Biochemist: The target is an archaeal RNA polymerase sigma factor 70 region 4 type 2 domain-containing protein: MKNNKKKEEYISIPSHVLKDRTLSVLEALVEYLKEKQNLTYHEISILINRDERNIWTVYSRAKKKRENARKRNKK

The starting antibody Fv, with heavy (HC) and light (LC) chains each numbered sequentially, is: VH: EVQLLESGGGLVRPGGSLRLSCAASEFDISQNYVVWVRQAPGKGLEWVSAIRNFFGLIYYADSVKSRFTISRDNSKNTLYLQMNSLRAEDTAVYYCARPDPDDYERKELWGRGTLVTVSS VL: QSVLTQPPSVSAAPGQKVAVSCSGSSSLKDMLELSWYQQLPGTAPKLLIYDPPFRPSGIPDRFSGSKSGTSATLGITGLQTGDEADYYCGTWDNSSNAYVFGGGTRLTVL

Predicted structure:
């Protein structure tokens, strides 16, 4: 009677997110959720069961890797 | 060109209703996190409401809960803000925005705003 | 009172530097989603800094952001008369499931 808890939320990840070899899989996932879906670090932490500070750290690593890749790509 | 354009503002008496529209051009509003932000004349910014596609999540500021309803019509690529039981303190320029903190493929986008005046 | 507190005004001369503060209530914890917006007169706001220290593409590096606990600072160096604007901090507040802005800081360049 008391189990009105809804099923876990689902979010679809486009397959092209996984093609990016600049980032780890976790970095690519967090970047997508943060930037494309505008989820908060708290919402991401619930979705993938990781601490929000850790999510921020993962995102920070992704940003650094993107910046380094831009510097190497001198077109 | 990629843009947001608000409309539907105007003069309305206290207790009245108004529906704002925010038309999106050259991107699919249903695939985006979209927000309403307002600014009373001479005052600061106030976040009003937001809608997400994936979770069906809808958020409201406490100041507008139960009086305002955010929605979207995907066939018209348009976001709406239904405002009921309007008060003088709801007088503001209303902006719709697509917040995007990085320039990945999408940039932050703001409309030009639409003025709502609530007065006797 | 407000969840985010900013000084109402700051001023400095061209070429100088200035800091704008933003203090959050204790309920905000780390303010991981803190952002800074510039609003030039008669225009929509523009994002300068997000989730400090990150800067969107196209924002010059003389704008910087830092954060510690519930305190955040926007730094602007090499002040120009075109920097005269209102500056807002904002963050997601998990306790209310809502976004909040600070009251804004008017920067005057004299």
């Amino acid at each position: 009677m008391k189990n009105n808890k809804k099923k876990e939320e689902y979010i679809s990840i486009p397959s092209h997110v996984l093609k990016d070899r600049t980032l780890s899989v976790l970095e690519a996932l967090v970047e997508y959720l943060k930037e494309k879906q505008n989820l908060t670090y708290h919402e991401i932490s619930i979705l993938i069961n990781r601490d929000e500070r850790n999510i921020w750290t993962v995102y920070s690593r992704a940003k650094k890797k993107r910046e380094n890749a831009r510097k190497r790509n001198k077109k | 060109e990629v843009q947001l354009l608000e409309s539907g503002g105007g003069l309305v008496r206290p207790g009245g209703s108004l529906r704002l529209s925010c038309a999106a051009s050259e991107f699919d509003i249903s695939q985006n996190y979209v927000v309403w932000v307002r600014q009373a004349p001479g005052k600061g910014l106030e976040w009003v409401s937001a809608i997400r596609n994936f979770f069906g999540l809808i958020y409201y500021a406490d100041s507008v809960k139960s009086r305002f309803t955010i929605s979207r019509d995907n066939s018209k690529n348009t976001l709406y803000l239904q405002m009921n039981s309007l008060r003088a303190e709801d007088t503001a320029v209303y902006y719709c925005a697509r917040p995007d903190p990085d320039d990945y493929e999408r940039k932050e986008l703001w409309g030009r705003g639409t003025l709502v005046t609530v007065s006797s | 009172q407000s969840v985010l507190t900013q000084p109402p005004s700051v001023s400095a001369a061209p070429g100088q530097k200035v800091a704008v503060s933003c203090s959050g209530s204790s309920s905000l914890k780390d303010m991981l989603e803190l952002s800074w917006y510039q609003q030039l007169p008669g225009t929509a706001p523009k994002l300068l800094i997000y989730d400090p220290p990150f800067r969107p593409s196209g924002i010059p590096d003389r704008f910087s952001g830092s954060k510690s606990g519930t305190s955040a600072t926007l730094g602007i160096t090499g002040l120009q008369t075109g920097d005269e604007a209102d500056y807002y901090c904002g963050t997601w507040d998990n306790s209310s499931n809502a976004y909040v802005f600070g009251g804004g800081t008017r920067l005057t360049v004299l």

Structural biologist: All structures and binding outcomes here are computed, with no experiments behind them.

Biochemist: Hypothetically, would HC P99L with HC Y104Q make binding worse or better?

Structural biologist: Worse, the prediction says. Q104 hydrogen-bonds to target R70, where tyrosine had no steady contact, but L99 loses proline's backbone hydrogen bond to target N38. The salt bridge from HC E105 to target K36 also goes. Proline may hold this loop in shape, though the two mutations can't be separated.

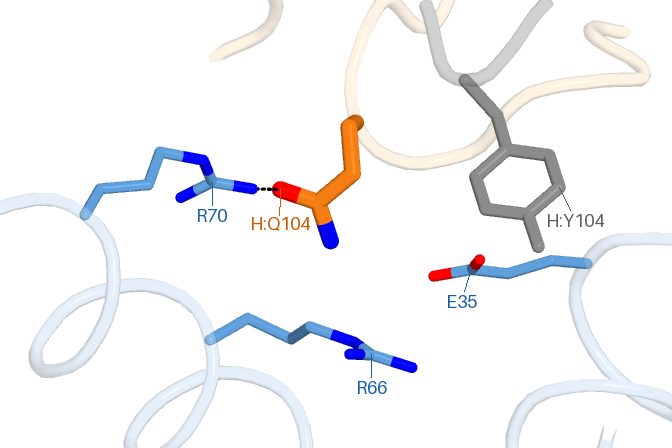
HC Y104Q near target E35, R66 and R70, with the old binder overlaid on the new pose (old side chain gray, new orange, target blue). Each close-up shows one of several predicted models, with close polar atoms joined by dashes; the text follows the consensus of the predictions, so the two can differ.

Biochemist: Up, down or flat: what does LC N94D do to binding?

Structural biologist: Flat, as modelled, so it isn't kept. Aspartate rests against target H42 just as the similarly shaped asparagine does. Its charge lands near target E52, apparently at little cost.

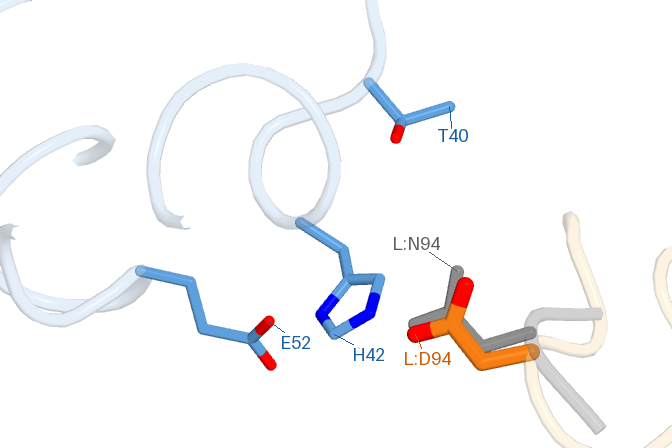
LC N94D beside target T40, H42 and E52.

Biochemist: True or false: HC F55H with LC E33L binds less well than the working design.

Structural biologist: True, far less well by prediction, and no reliable pose emerges. HC F55 lay against target E9 and I11. LC E33 formed a salt bridge with target K34, packed against T40 and Y41, and hydrogen-bonded to Y41's backbone. Leucine can't make those polar bonds, but the histidine may share the blame.

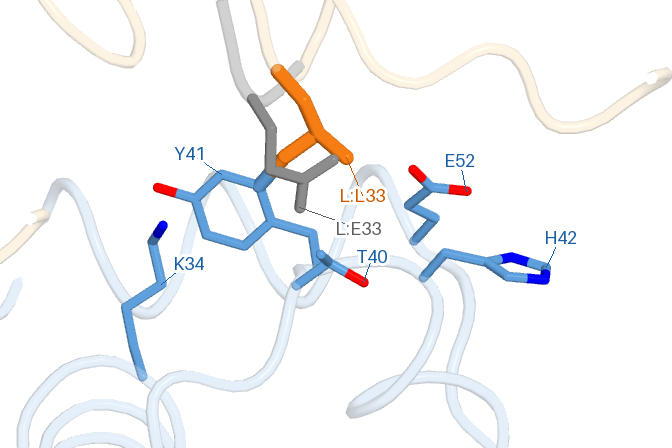
LC E33L among target K34, T40, Y41, H42 and E52.

Biochemist: How does LC L32I change affinity?

Structural biologist: It probably lowers it, and the model can't place the antibody with confidence. Leucine fits against target Y41, E52 and W56. Isoleucine is the same size but branches closer to the backbone, so I suspect shape matters here.

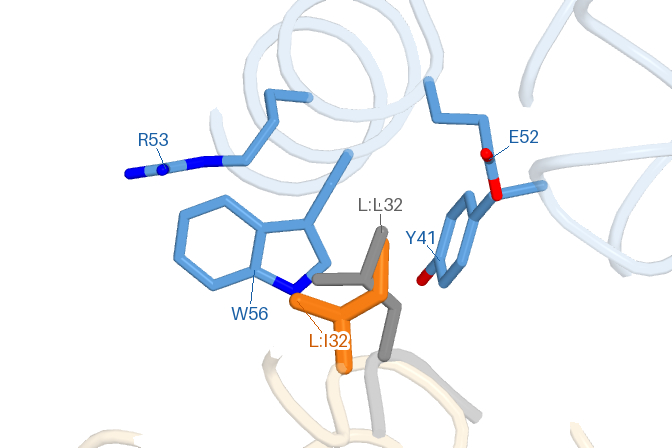
LC L32I against target Y41, E52, R53 and W56.

Biochemist: Would HC F54R make binding worse or better?

Structural biologist: Neither, in the prediction, so phenylalanine stays. Arginine keeps the contact with target I11, presumably through its long hydrocarbon stem, but lets go of Q37. HC R52 loses contacts with target Q37 and L39, while HC D100 gains a hydrogen bond to target N38, perhaps compensating.

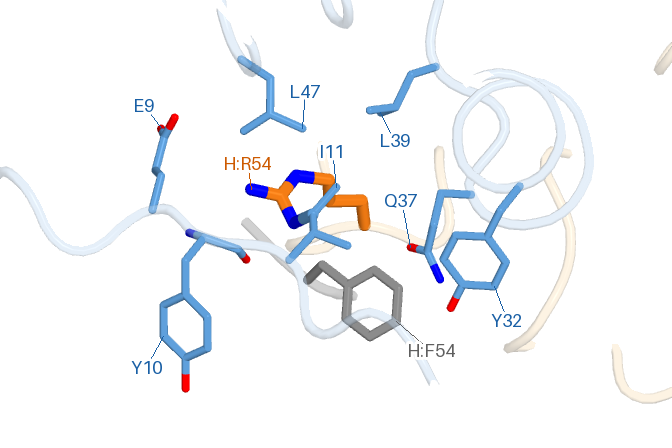
HC F54R with target residues including I11, Q37 and L39.

Biochemist: Up, down or flat for LC E33T?

Structural biologist: Down, computationally, with no dependable pose. Threonine is polar, but it has no charge to pair with target K34. As leucine lacks one too, I infer that this position wants an acid.

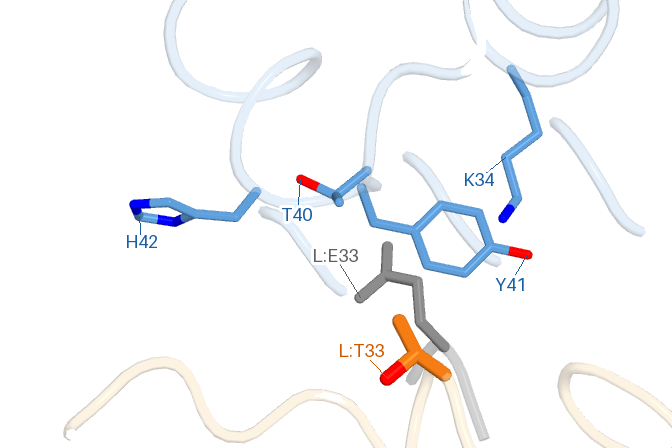
LC E33T near target K34, T40, Y41 and H42.

Biochemist: True or false: LC F54Y weakens binding.

Structural biologist: True, as predicted. Phenylalanine spans target Y59, S60 and K63, whereas tyrosine touches only K63. LC Y50 also loses target Y59, and LC D51 its salt bridge to target K34. The added hydroxyl may shift the ring and unsettle its neighbors.

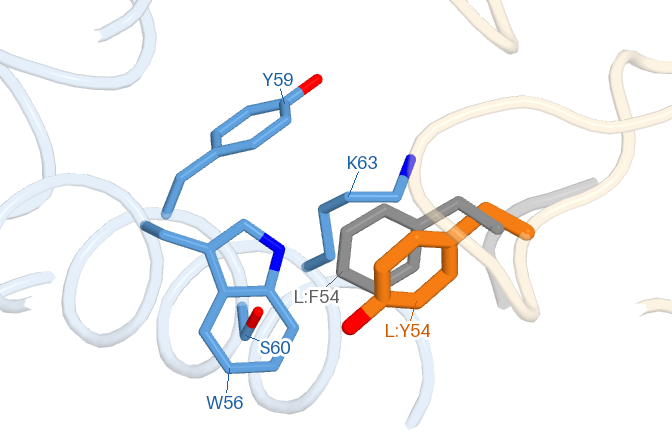
LC F54Y beside target W56, Y59, S60 and K63.

Biochemist: What does HC R52D do to affinity?

Structural biologist: It probably lowers it sharply, and no convincing pose remains. Arginine hydrogen-bonds to the backbone of target Q37 and N38, lies against L39 and pairs with E43. Aspartate is short, can't donate those bonds and would likely repel E43.

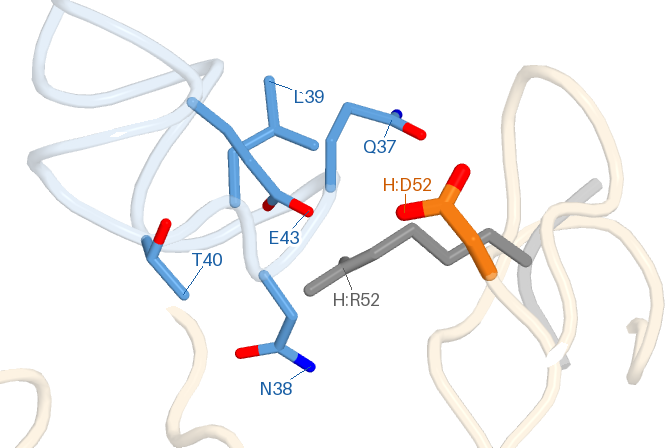
HC R52D, overlaid on the earlier design's pose, with target Q37, N38, L39, T40 and E43.

Biochemist: Would HC Y33T with HC F54H be worse or better?

Structural biologist: Neither, by prediction, and they aren't kept. Threonine only grazes target N38, which tyrosine packed against. Histidine retains target I11 and Q37 and adds a hydrogen bond to Q37. HC R52 loses some contacts and HC Y59 its bond to target E43, so gains and losses may cancel.

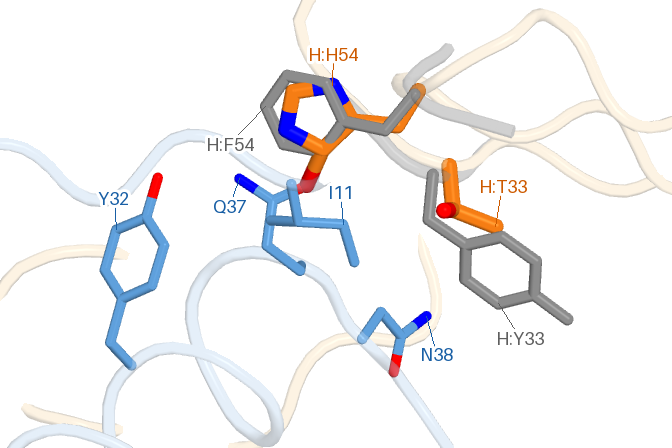
HC F54H and HC Y33T with target I11, Y32, Q37 and N38.

Biochemist: Up, down or flat for HC N53Q with LC E33D?

Structural biologist: Up, the model says, and both enter the working design. Asparagine had no steady contact, while the longer glutamine reaches target Q37 and hydrogen-bonds to it. Aspartate preserves all of glutamate's contacts, including the target K34 salt bridge. Target W56 gains LC D51 and LC F54 as partners but loses LC L32. Neither mutation can take sole credit.

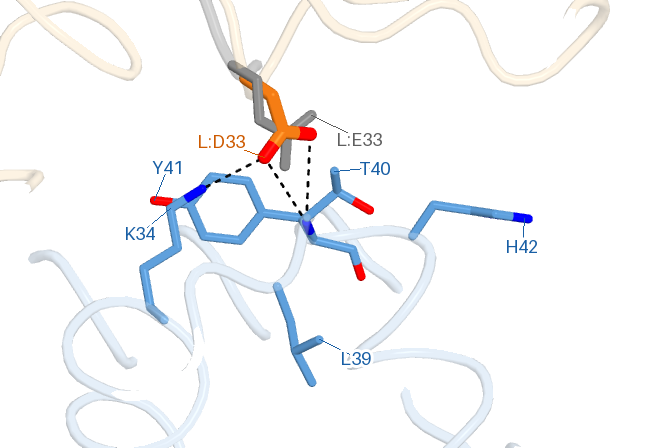
LC E33D with target K34, L39, T40, Y41 and H42.

Biochemist: True or false: HC Y33L binds less well than this working design.

Structural biologist: False; it is predicted to bind better and is carried forward. Leucine packs against target N38 as tyrosine did, possibly fitting more easily with less bulk. LC L32 regains target W56, while HC F54 loses target Q37. These contacts don't clearly explain the gain.

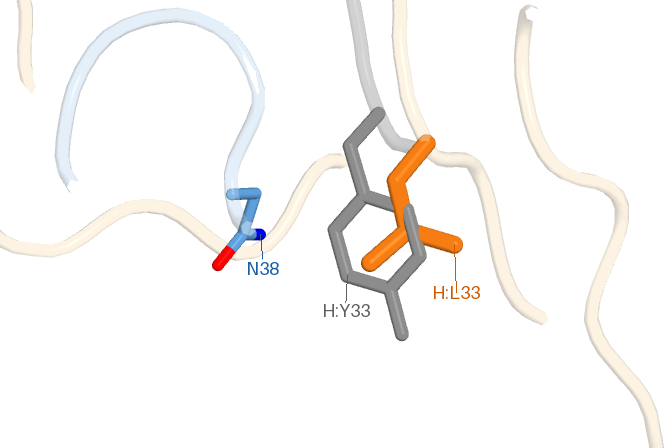
HC Y33L beside target N38.

Biochemist: How does HC F55L affect affinity?

Structural biologist: It probably reduces it. Phenylalanine now covers target E9, Y10 and I11, but leucine reaches only E9. This stretch of loop seems to need a broad ring. HC R106 also ends up near the like-charged target K36.

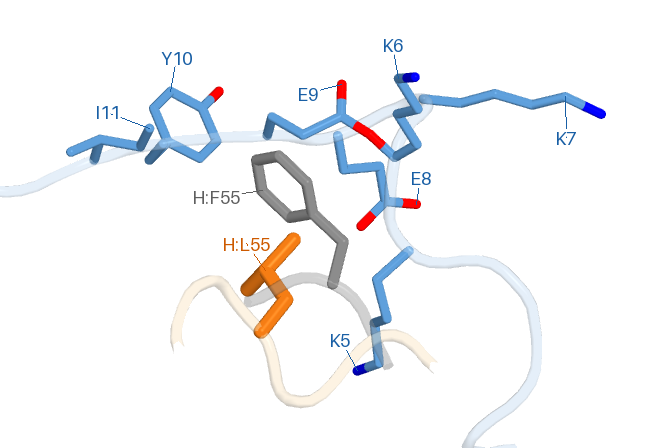
HC F55L along target residues K5 to I11.

Biochemist: Would HC P99L with LC L32V make binding worse or better?

Structural biologist: Far worse, as computed, with no trustworthy pose. Proline's backbone bonded to target N38, and LC L32 nestled among target Y41, E52, R53 and W56. Valine is smaller and branches like isoleucine, so it may fit poorly, but either mutation could be responsible.

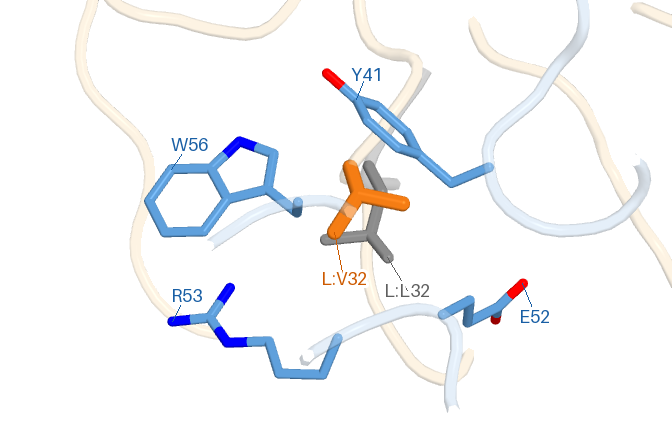
LC L32V among target Y41, E52, R53 and W56.

Biochemist: Up, down or flat for LC P53I?

Structural biologist: Up, in the prediction, so it joins the working design. Proline only brushes target W56, whereas isoleucine packs against it. The larger nonpolar side chain plausibly buries more of the tryptophan ring.

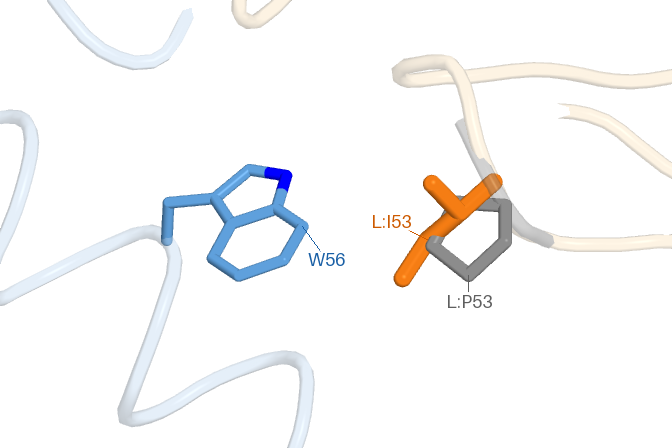
LC P53I beside target W56.

Biochemist: True or false: HC L33E weakens binding.

Structural biologist: True, and the predicted drop is large. Glutamate trades leucine's packing for a hydrogen bond to target N38, but HC R52 and HC Q53 both lose their bonds to the target Q37 backbone. Since tyrosine, threonine and leucine are tolerated, the charge is the likely problem.

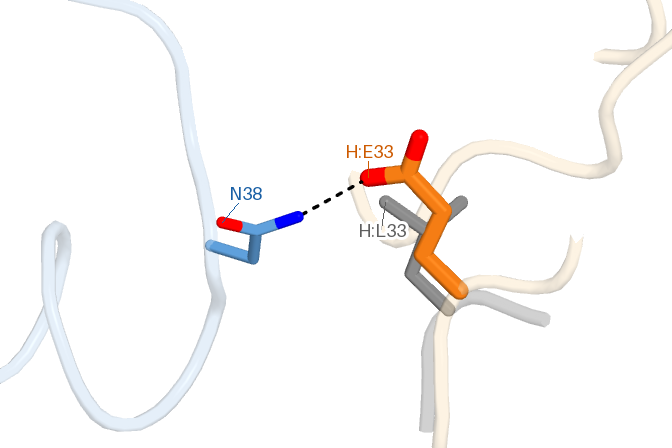
HC L33E beside target N38.

Biochemist: How does LC D51E change affinity?

Structural biologist: It probably lowers it greatly. Yet glutamate keeps aspartate's salt bridge to target K34 and hydrogen bonds to Y41 and W56, and even adds packing against K34. The contacts don't account for the drop; the extra length might strain the fit.

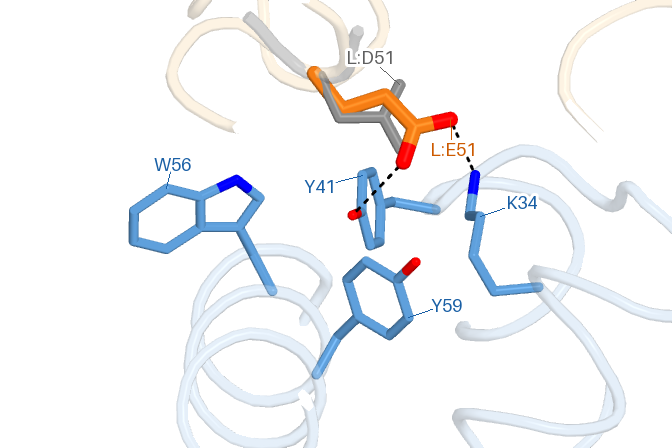
LC D51E with target K34, Y41, W56 and Y59.

Biochemist: Which design is best overall?

Structural biologist: The one carrying HC Y33L, HC N53Q, LC E33D and LC P53I. It is predicted to bind far better than the start, with a confidently modelled interface: VH: EVQLLESGGGLVRPGGSLRLSCAASEFDISQNLVVWVRQAPGKGLEWVSAIRQFFGLIYYADSVKSRFTISRDNSKNTLYLQMNSLRAEDTAVYYCARPDPDDYERKELWGRGTLVTVSS VL: QSVLTQPPSVSAAPGQKVAVSCSGSSSLKDMLDLSWYQQLPGTAPKLLIYDPIFRPSGIPDRFSGSKSGTSATLGITGLQTGDEADYYCGTWDNSSNAYVFGGGTRLTVL

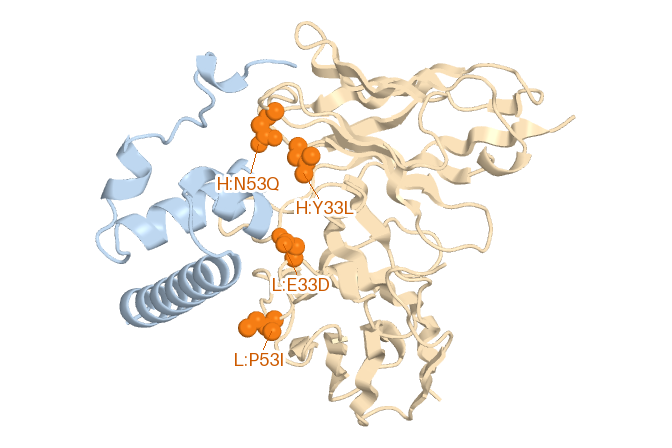
The final complex, target pale blue and binder pale orange, with side chains that differ from the start as orange spheres.

Biochemist: So what does this target want from a binder?

Structural biologist: The predictions favor acids facing target K34, with aspartate at LC 33 and LC 51. Around target Y41, W56 and Y59, they favor closely fitting nonpolar side chains: LC L32, I53 and F54.

The target's Q37 to E43 stretch is best met by arginine at HC 52 and a compact, uncharged leucine at HC 33, with HC Q53 and P99 supplying hydrogen bonds, though neither is tested alone. Target E9 to I11 suits phenylalanine at HC 55, while HC 54 and LC 94 look more forgiving.

The predictions argue against acids at HC 33 or 52, losing the charge at LC 33, and branching near the backbone at LC 32. Even adding a hydroxyl at LC 54 or one carbon at LC 51 is expected to hurt.